# Nanobody replacements against a DUF1801 domain

A phenylalanine on one of the target's helices marks this site, with small residues nearby and a glutamate and a histidine on a neighbouring helix. The target is a DUF1801 domain-containing protein from the Bacteroidota/Chlorobiota group, and the binder is a 114-residue nanobody. All structures and outcomes here came from computational prediction, not from experiments.

Target sequence: MTILDQYLKTIPASHHELVQFLDSVITGAAPMLTSSLKWSNLTYGASKNACAIVTHKNHVNLQFFQGAHLNDPQSLLMGTGKDMRHIKYASVDEIDAEYVAILLHQAISR

Starting nanobody: QVQLVESGGGLVQVGGSLRLSCVVSGSVFKIIIMGWYRQAPGKRREMVADIFRSGRTYYAGSVKGRFTISRDNAKKTSYLQMNNVKPEDTGVYYCRLVDFRHYWGQGTQVTVSS

Structure prediction before any mutation:
Amino acid sequence: MTILDQYLKTIPASHHELVQFLDSVITGAAPMLTSSLKWSNLTYGASKNACAIVTHKNHVNLQFFQGAHLNDPQSLLMGTGKDMRHIKYASVDEIDAEYVAILLHQAISR
Amino acid sequence: QVQLVESGGGLVQVGGSLRLSCVVSGSVFKIIIMGWYRQAPGKRREMVADIFRSGRTYYAGSVKGRFTISRDNAKKTSYLQMNNVKPEDTGVYYCRLVDFRHYWGQGTQVTVSS
């Protein structure tokens, strides 16, 4: 059973498709990352944590641990914390997979 | 059921050129990334090139400037143009698809001879 399968068991079925697609994008664009469950979130990292999938009741966030330091010309990153930023998703159709990959490649280089 | 079929592999002389093709068949969602990986004997499989639907490309440093990836979205096909090949380019080349799932072809052998 994969880490993704373990995570899916902990979240509402209504979010499974969205989480599965985000996982496919992340692992496809950045295959050097490994996944684990940290703070009950599906977390992706190498030497450092790069991003995590964070599921809420009505939406799913893609969280970037160093999001404040990424070049984000489309201004999609949200949040007011020191370093952490996120993109909020309600459906698969909202995911710009290429832009996620662009942000992700920056995150793994830090 | 999704299938990826590579073609174009074979023997090529140092400094020569070879073109690989990968055709996707079956039911797919968006085909986010099409890519090529390779594996030399005794080594890990490594990325060679990726191409997004928009045409944005990424290359391994060892092939940049010599290899070109392209895709035809209507034909669900990717191409890897290999120019100025070197002995270290020898290996099994695998087509890869990123969609809702990841898919791999069975691989095609490329052998660079002097």

Numbering runs sequentially along each chain and follows no antibody scheme. Residues belong to the nanobody unless marked as the target's. Each design was built on, and compared with, the template, meaning the best design up to that point.

## Y58→T and F100→D

Y58 in CDR2 rested on target H105. F100 in CDR3 lay against target E17, F21 and V92, its backbone hydrogen-bonded to target S24. The pair brought a large predicted loss. T58 held no steady contact, and D100 only grazed the target. Removing both rings probably cost packing, and put an acid beside a hydrophobic patch.

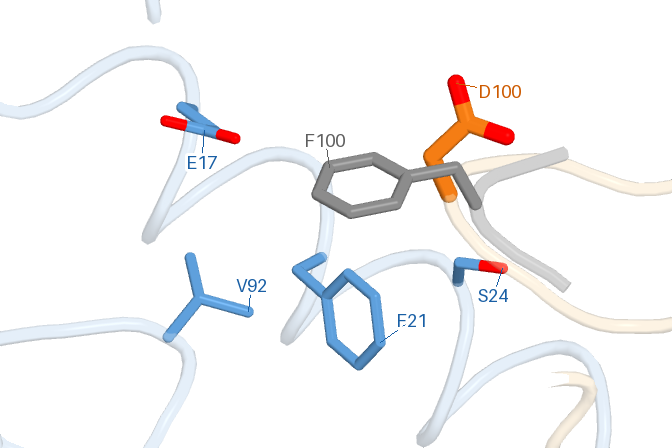
F100→D near target E17, F21, S24 and V92, with the old side chain gray, the new one orange and target residues blue. In every panel, a dashed line is a polar contact in that particular model; a bond that most other predictions lack is treated as absent in the text.

## I32→L and S54→T

I32 in CDR1 touched target F21 and A97, while S54 in CDR2 hydrogen-bonded to target E98. By the model, this design was far less likely to bind. It could not be placed with confidence, leaving no contacts to explain why two conservative replacements cost so much.

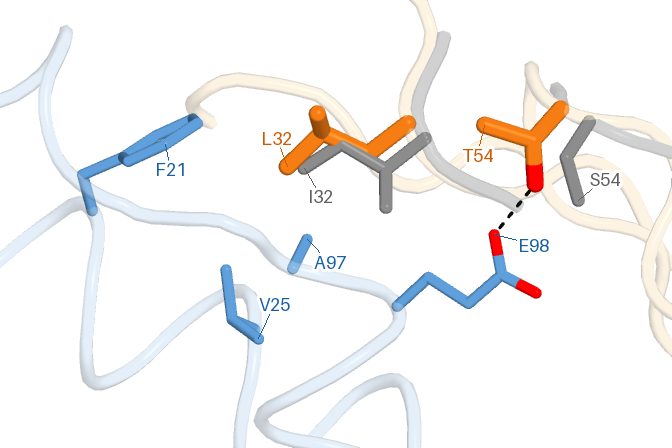
I32→L and S54→T with target F21, V25, A97 and E98.

## R96→P and D99→P

In CDR3, R96 lay on target G28 and hydrogen-bonded to its backbone, and the backbone of D99 bonded to target S24. The modelled interaction got much weaker, with no reliable pose. Proline lacks an amide hydrogen and restricts the backbone, so two of them may have distorted the loop.

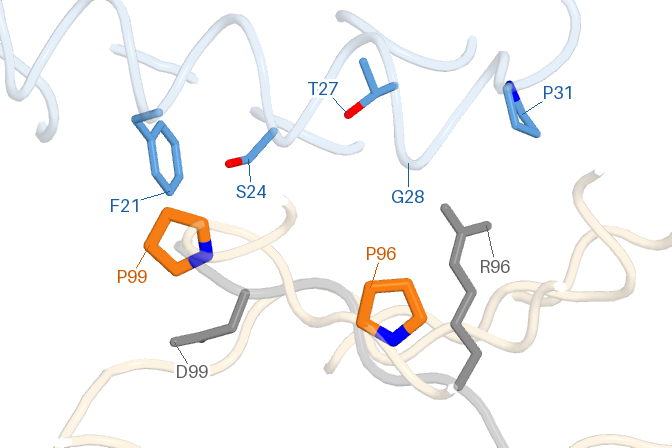
R96→P and D99→P with target F21, S24, T27, G28 and P31.

## F29→E and F100→W

F29 in CDR1 and F100 both leaned on target F21 and V92. Replacing them was expected to hurt badly, and the model settled on no trustworthy arrangement. A charge may have suited this greasy patch poorly, or tryptophan may have been too bulky.

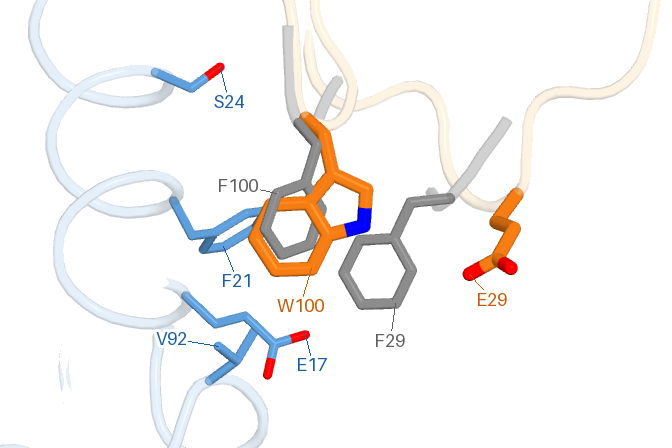
F29→E and F100→W with target E17, F21, S24 and V92.

## F29→L and V98→I

F29 covered target F21 and V92, and V98 in CDR3 sat against target G28. The predicted loss was large, and the pose became uncertain. Both positions stayed hydrophobic, so shape may have mattered, but no contacts were available to show how.

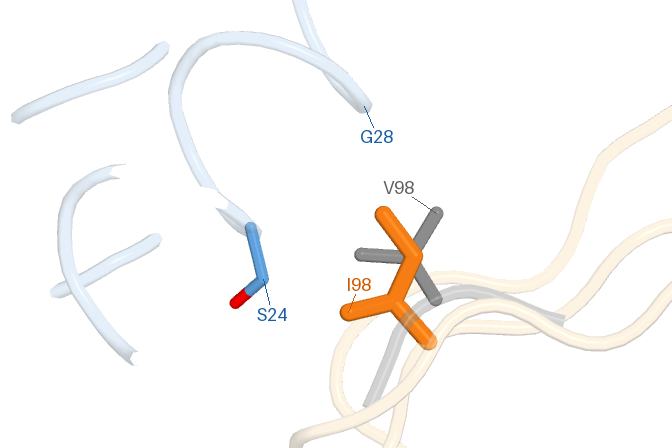
V98→I beside target S24 and G28.

## S54→V, R56→I and R96→K

S54 hydrogen-bonded to target E98. R56 in CDR2 formed a salt bridge with that glutamate and touched target I102, while R96 engaged target G28. The model judged binding much less likely and gave no dependable pose. Target E98 had lost two polar partners at once, a plausible cause, though the lysine could also have contributed.

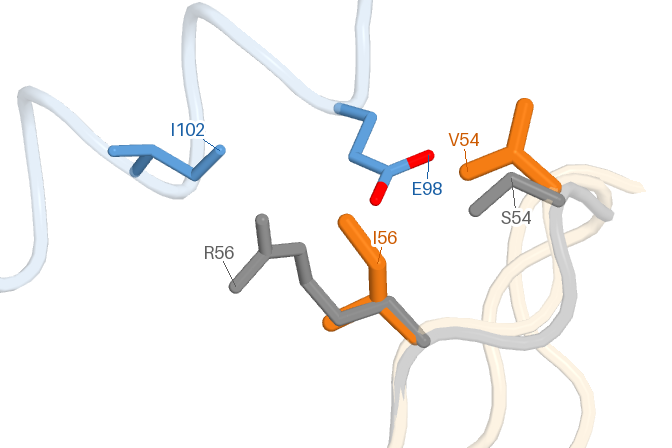
S54→V and R56→I near target E98 and I102, with the variant laid onto the earlier design's pose.

## K30→R, F52→Y and R56→Y

K30 in CDR1 had no steady contact. F52 in CDR2 lay on target E98 and A101, and R56 met target E98 and I102. The modelled interaction got stronger, and this design became the template.

R30 still had no steady partner, but both tyrosines reached target H105, and Y56 hydrogen-bonded to it. Broader aromatic coverage of that helix may have outweighed the lost salt bridge and a few contacts shed by F29, V98 and D99. No single replacement could be credited.

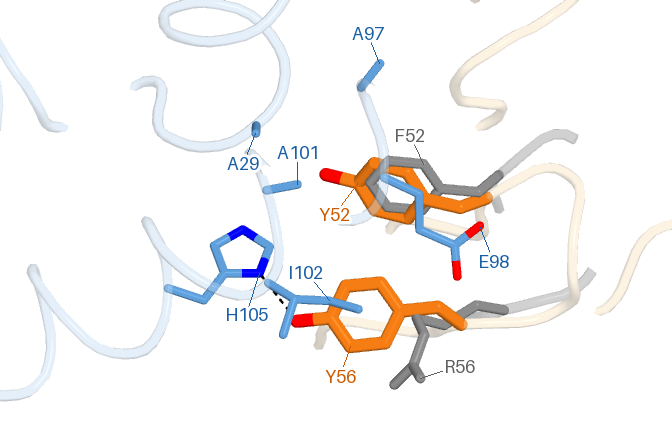
F52→Y and R56→Y with target A97, E98, A101, I102 and H105.

## R30→K and Y52→A

R30 made no lasting contact, whereas Y52 spanned target E98, A101 and H105. A large predicted loss followed, with no credible pose. Lysine had already served at position 30 in the starting design, so the likelier cause was the gap left by removing the ring at 52.

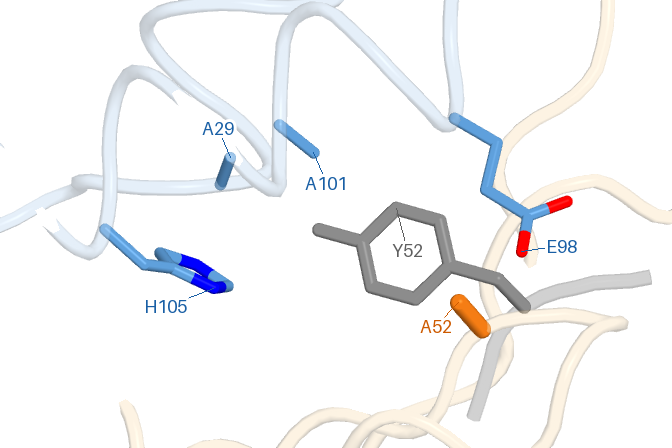
Y52→A with target A29, E98, A101 and H105.

## V98→Y and D99→T

In this template V98 only brushed target S24 and G28, and D99 brushed target F21 and S24. The replacements were expected to hurt considerably. Y98 made hydrogen bonds to target S24 and V25, but T99 lost touch, and I32 and R96 lost their packing. The large ring may have propped neighbouring residues away from the surface.

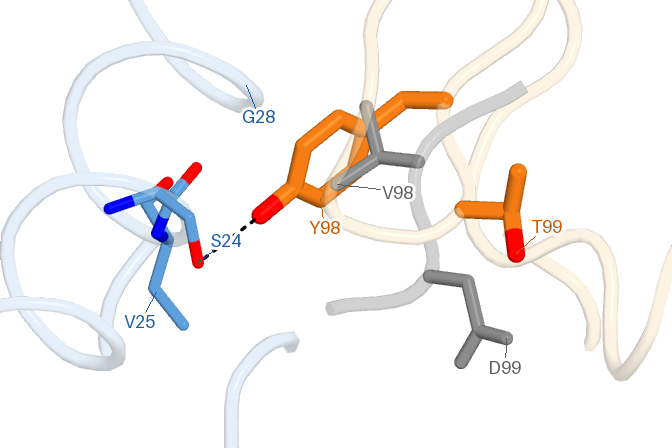
V98→Y and D99→T with target S24, V25 and G28.

## Y52→F and Y58→H

Y52 lay across target E98, A101 and H105, and Y58 also touched that histidine. The modelled interaction weakened sharply. F52 touched target A97 instead of H105, H58 stayed on target H105, and R30 even gained a salt bridge with target D93. These contacts did not account for so large a loss.

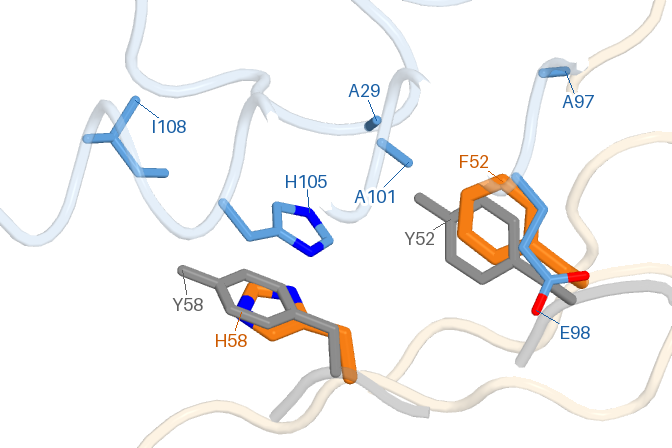
Y52→F and Y58→H with target A97, E98, A101, H105 and I108.

## Y52→Q and D99→L

Y52 covered target E98, A101 and H105, while D99 skimmed target F21 and S24. This design was far less likely to bind, by the model, and its placement was uncertain. As with alanine, losing the flat ring at 52 was a plausible cause, though the leucine's share was unknown.

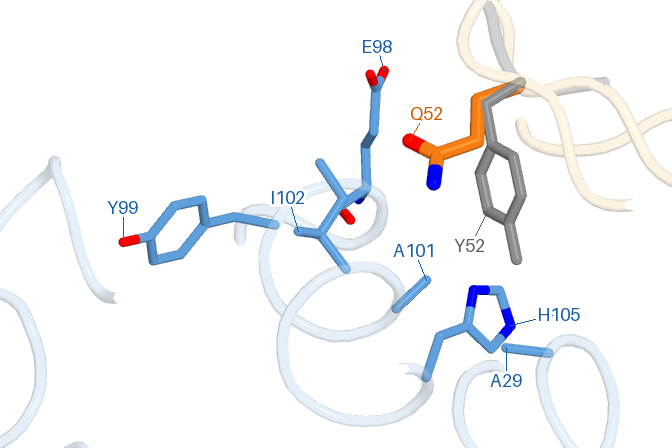
Y52→Q near target E98, A101, I102 and H105, with the variant laid onto the earlier design's pose.

## Y56→F and V98→I

Y56 rested on target E98, I102 and H105, hydrogen-bonding to the last, and V98 grazed target S24 and G28. The outcome was a large predicted loss. F56 kept target E98 and I102, but both it and Y52 left target H105, suggesting that the hydroxyl had anchored them there. I98 sat on target G28, yet this was its second appearance in a much weaker prediction, so it remained suspect too.

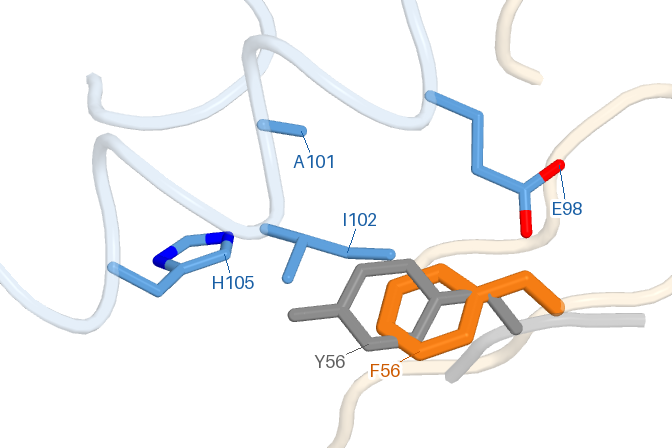
Y56→F with target E98, A101, I102 and H105.

## S54→R and R101→Y

S54 hydrogen-bonded to target E98, and R101 in CDR3 was in faint contact with target S24. The pair gave a predicted gain and was carried into the template.

R54 formed salt bridges with target D96 and E98, while Y101 remained peripheral. F29 packed against target F21 and V92, although Y52 left target H105. Matching a long cation to two acids was the likeliest benefit, but it was not tested alone.

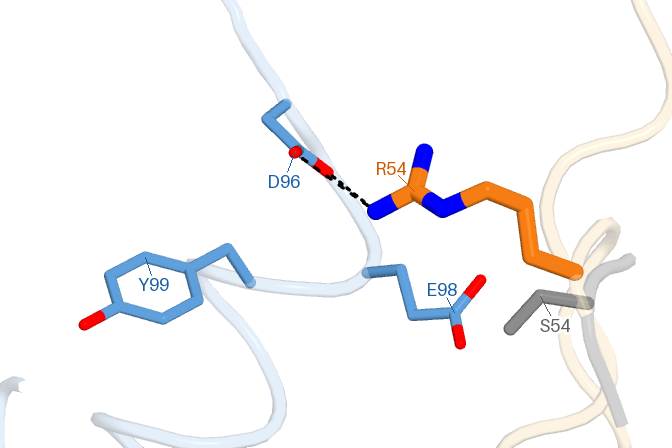
S54→R with target D96, E98 and Y99.

## R53→I and Y56→D

R53 in CDR2 scarcely reached target E98. Y56 stretched over target E98, A101, I102 and H105. The modelled interaction became far weaker. I53 stayed marginal, while D56 kept only target E98, placing like charges close together. Repulsion and lost ring packing probably both counted.

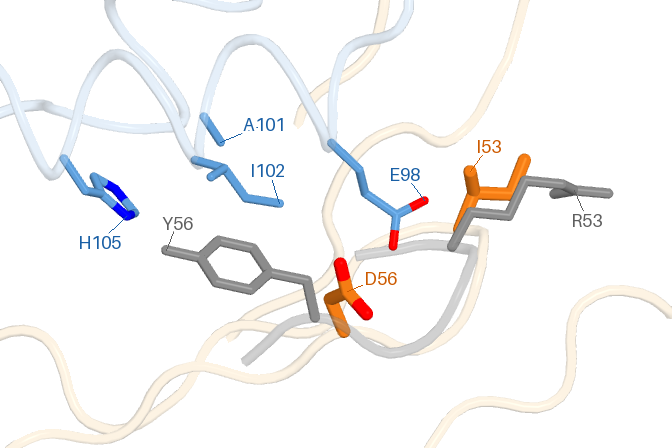
R53→I and Y56→D with target E98, A101, I102 and H105.

## F29→I and Y101→I

F29 touched target F21 and V92, and Y101 brushed target S24. The prediction was essentially unchanged, so the template stayed. I29 had no steady contact, and I101 remained at the fringe. The ring at 29 appeared dispensable here, which cautioned against blaming that position alone for the earlier losses.

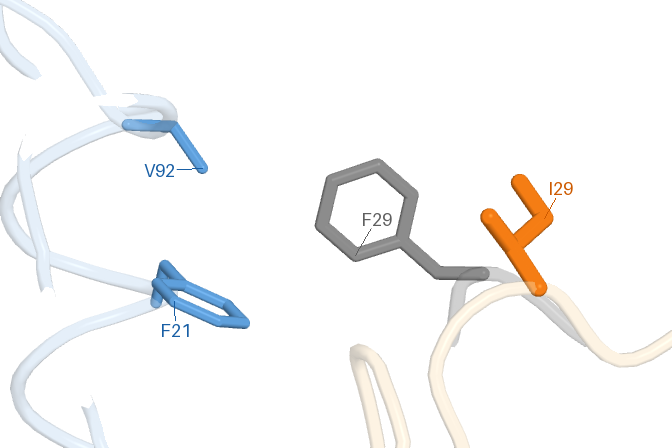
F29→I with target F21 and V92.

## V98→Q and D99→Y

V98 lightly touched target S24 and G28, and the backbone of D99 hydrogen-bonded to target S24. These replacements were expected to hurt. Q98 bonded to target S24, but Y99 lost the backbone bond and only grazed target F21. F29 and I33 also lost packing, suggesting that bulkier CDR3 residues had unseated CDR1.

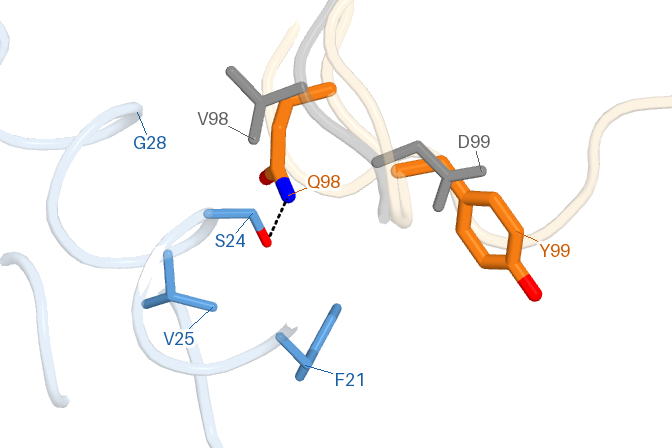
V98→Q and D99→Y with target F21, S24, V25 and G28.

## R54→H and F100→D

R54 paired with target D96 and E98, and F100 lay on target E17, Q20 and F21. By the model, binding became much less likely. H54 kept only a backbone hydrogen bond to target E98, and D100 made just glancing contact. Losing the salt bridges and the ring probably weakened two separate patches.

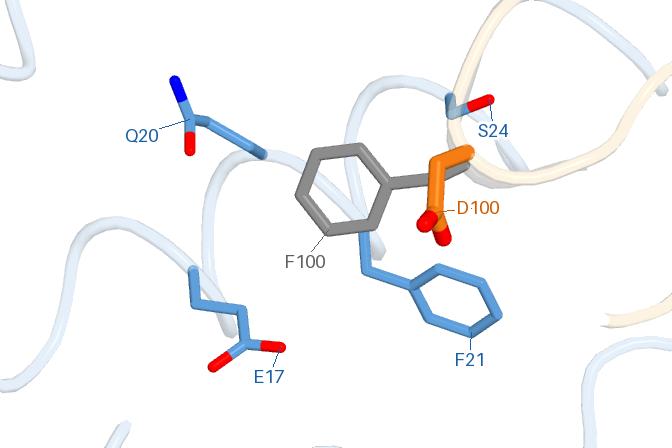
F100→D with target E17, Q20, F21 and S24.

## I31→M and I32→P

I31 in CDR1 had no steady partner, while I32 touched target F21 and A97. The pair was expected to help and entered the template.

M31 made no steady contact either, and P32 kept both of isoleucine's partners. Y52 gained target A97, V98 settled on target S24, and the backbone of F100 bonded to target Q20, although R54 lost its salt bridge to target E98. Proline may have stiffened CDR1 in a favourable shape, but methionine's part was not isolated.

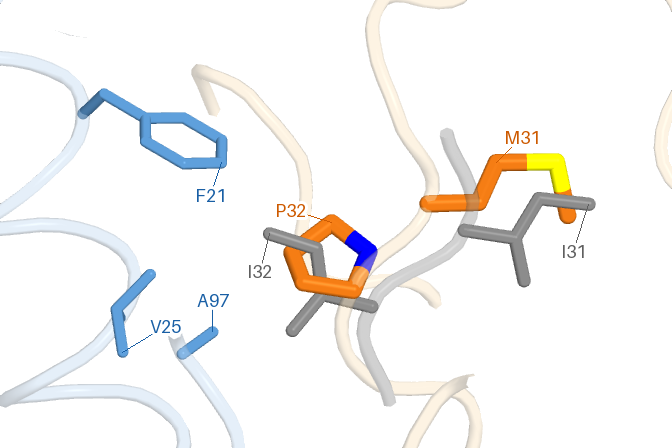
I31→M and I32→P with target F21, V25 and A97.

## Y58→N and F100→Y

Y58 rested on target H105, and F100 on target E17, Q20 and F21. The modelled interaction stayed about level, and the template was kept. N58 only skimmed the histidine, while Y100 preserved aromatic packing and added a hydrogen bond to target E17. Either both replacements were tolerated or their effects cancelled.

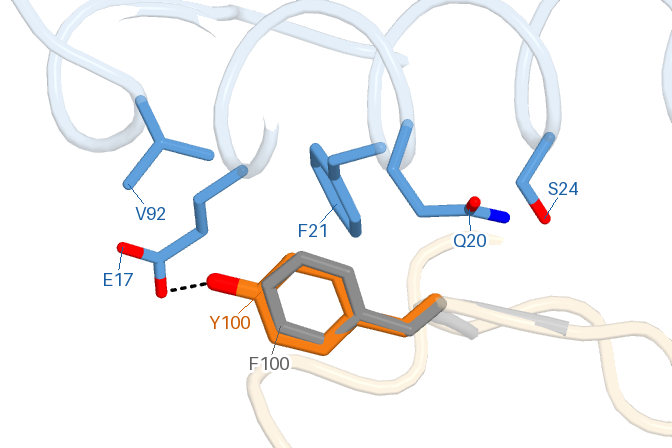
F100→Y with target E17, Q20, F21, S24 and V92.

## The resulting design

The best design overall carried K30→R, I31→M, I32→P, F52→Y, S54→R, R56→Y and R101→Y. Its predicted interaction was far stronger than that of the start, and the interface was modelled confidently. In that model, R30 also formed a salt bridge with target D93.

Final nanobody: QVQLVESGGGLVQVGGSLRLSCVVSGSVFRMPIMGWYRQAPGKRREMVADIYRRGYTYYAGSVKGRFTISRDNAKKTSYLQMNNVKPEDTGVYYCRLVDFYHYWGQGTQVTVSS

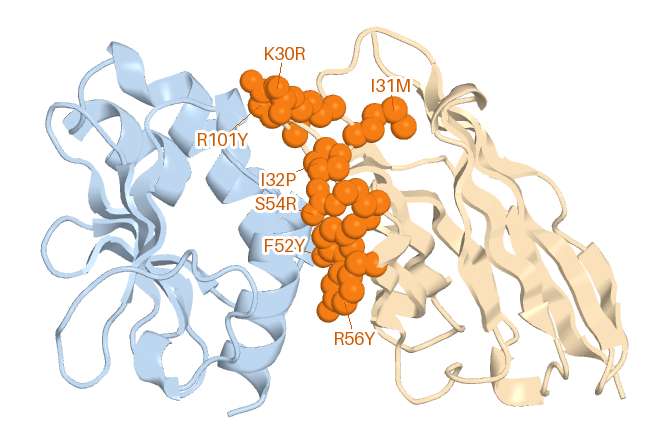
The whole final complex, with the target pale blue, the binder pale orange and side chains that differ from the start as orange spheres.

## What this target wants

The predictions favoured aromatic rings along the target helix bearing E98, A101, I102 and H105, particularly tyrosines at 52 and 56, with Y56 hydrogen-bonding to the histidine. Beside them, they favoured arginine at 54, facing the target's acidic D96 and E98.

Around target F21, the preferred arrangement was phenylalanine or tyrosine at 100 and a compact proline at 32. Against target S24, T27 and G28, the best models kept R96, V98, D99 and H102, a close fit that involved several backbone hydrogen bonds. Positions 29, 58 and 101 accepted some substitutions.

Because replacements always came in groups, the warnings are inferences. The predictions argued against acids at 56 or 100, non-aromatic residues at 52, prolines at 96 and 99, and larger side chains at 98, even when these added hydrogen bonds.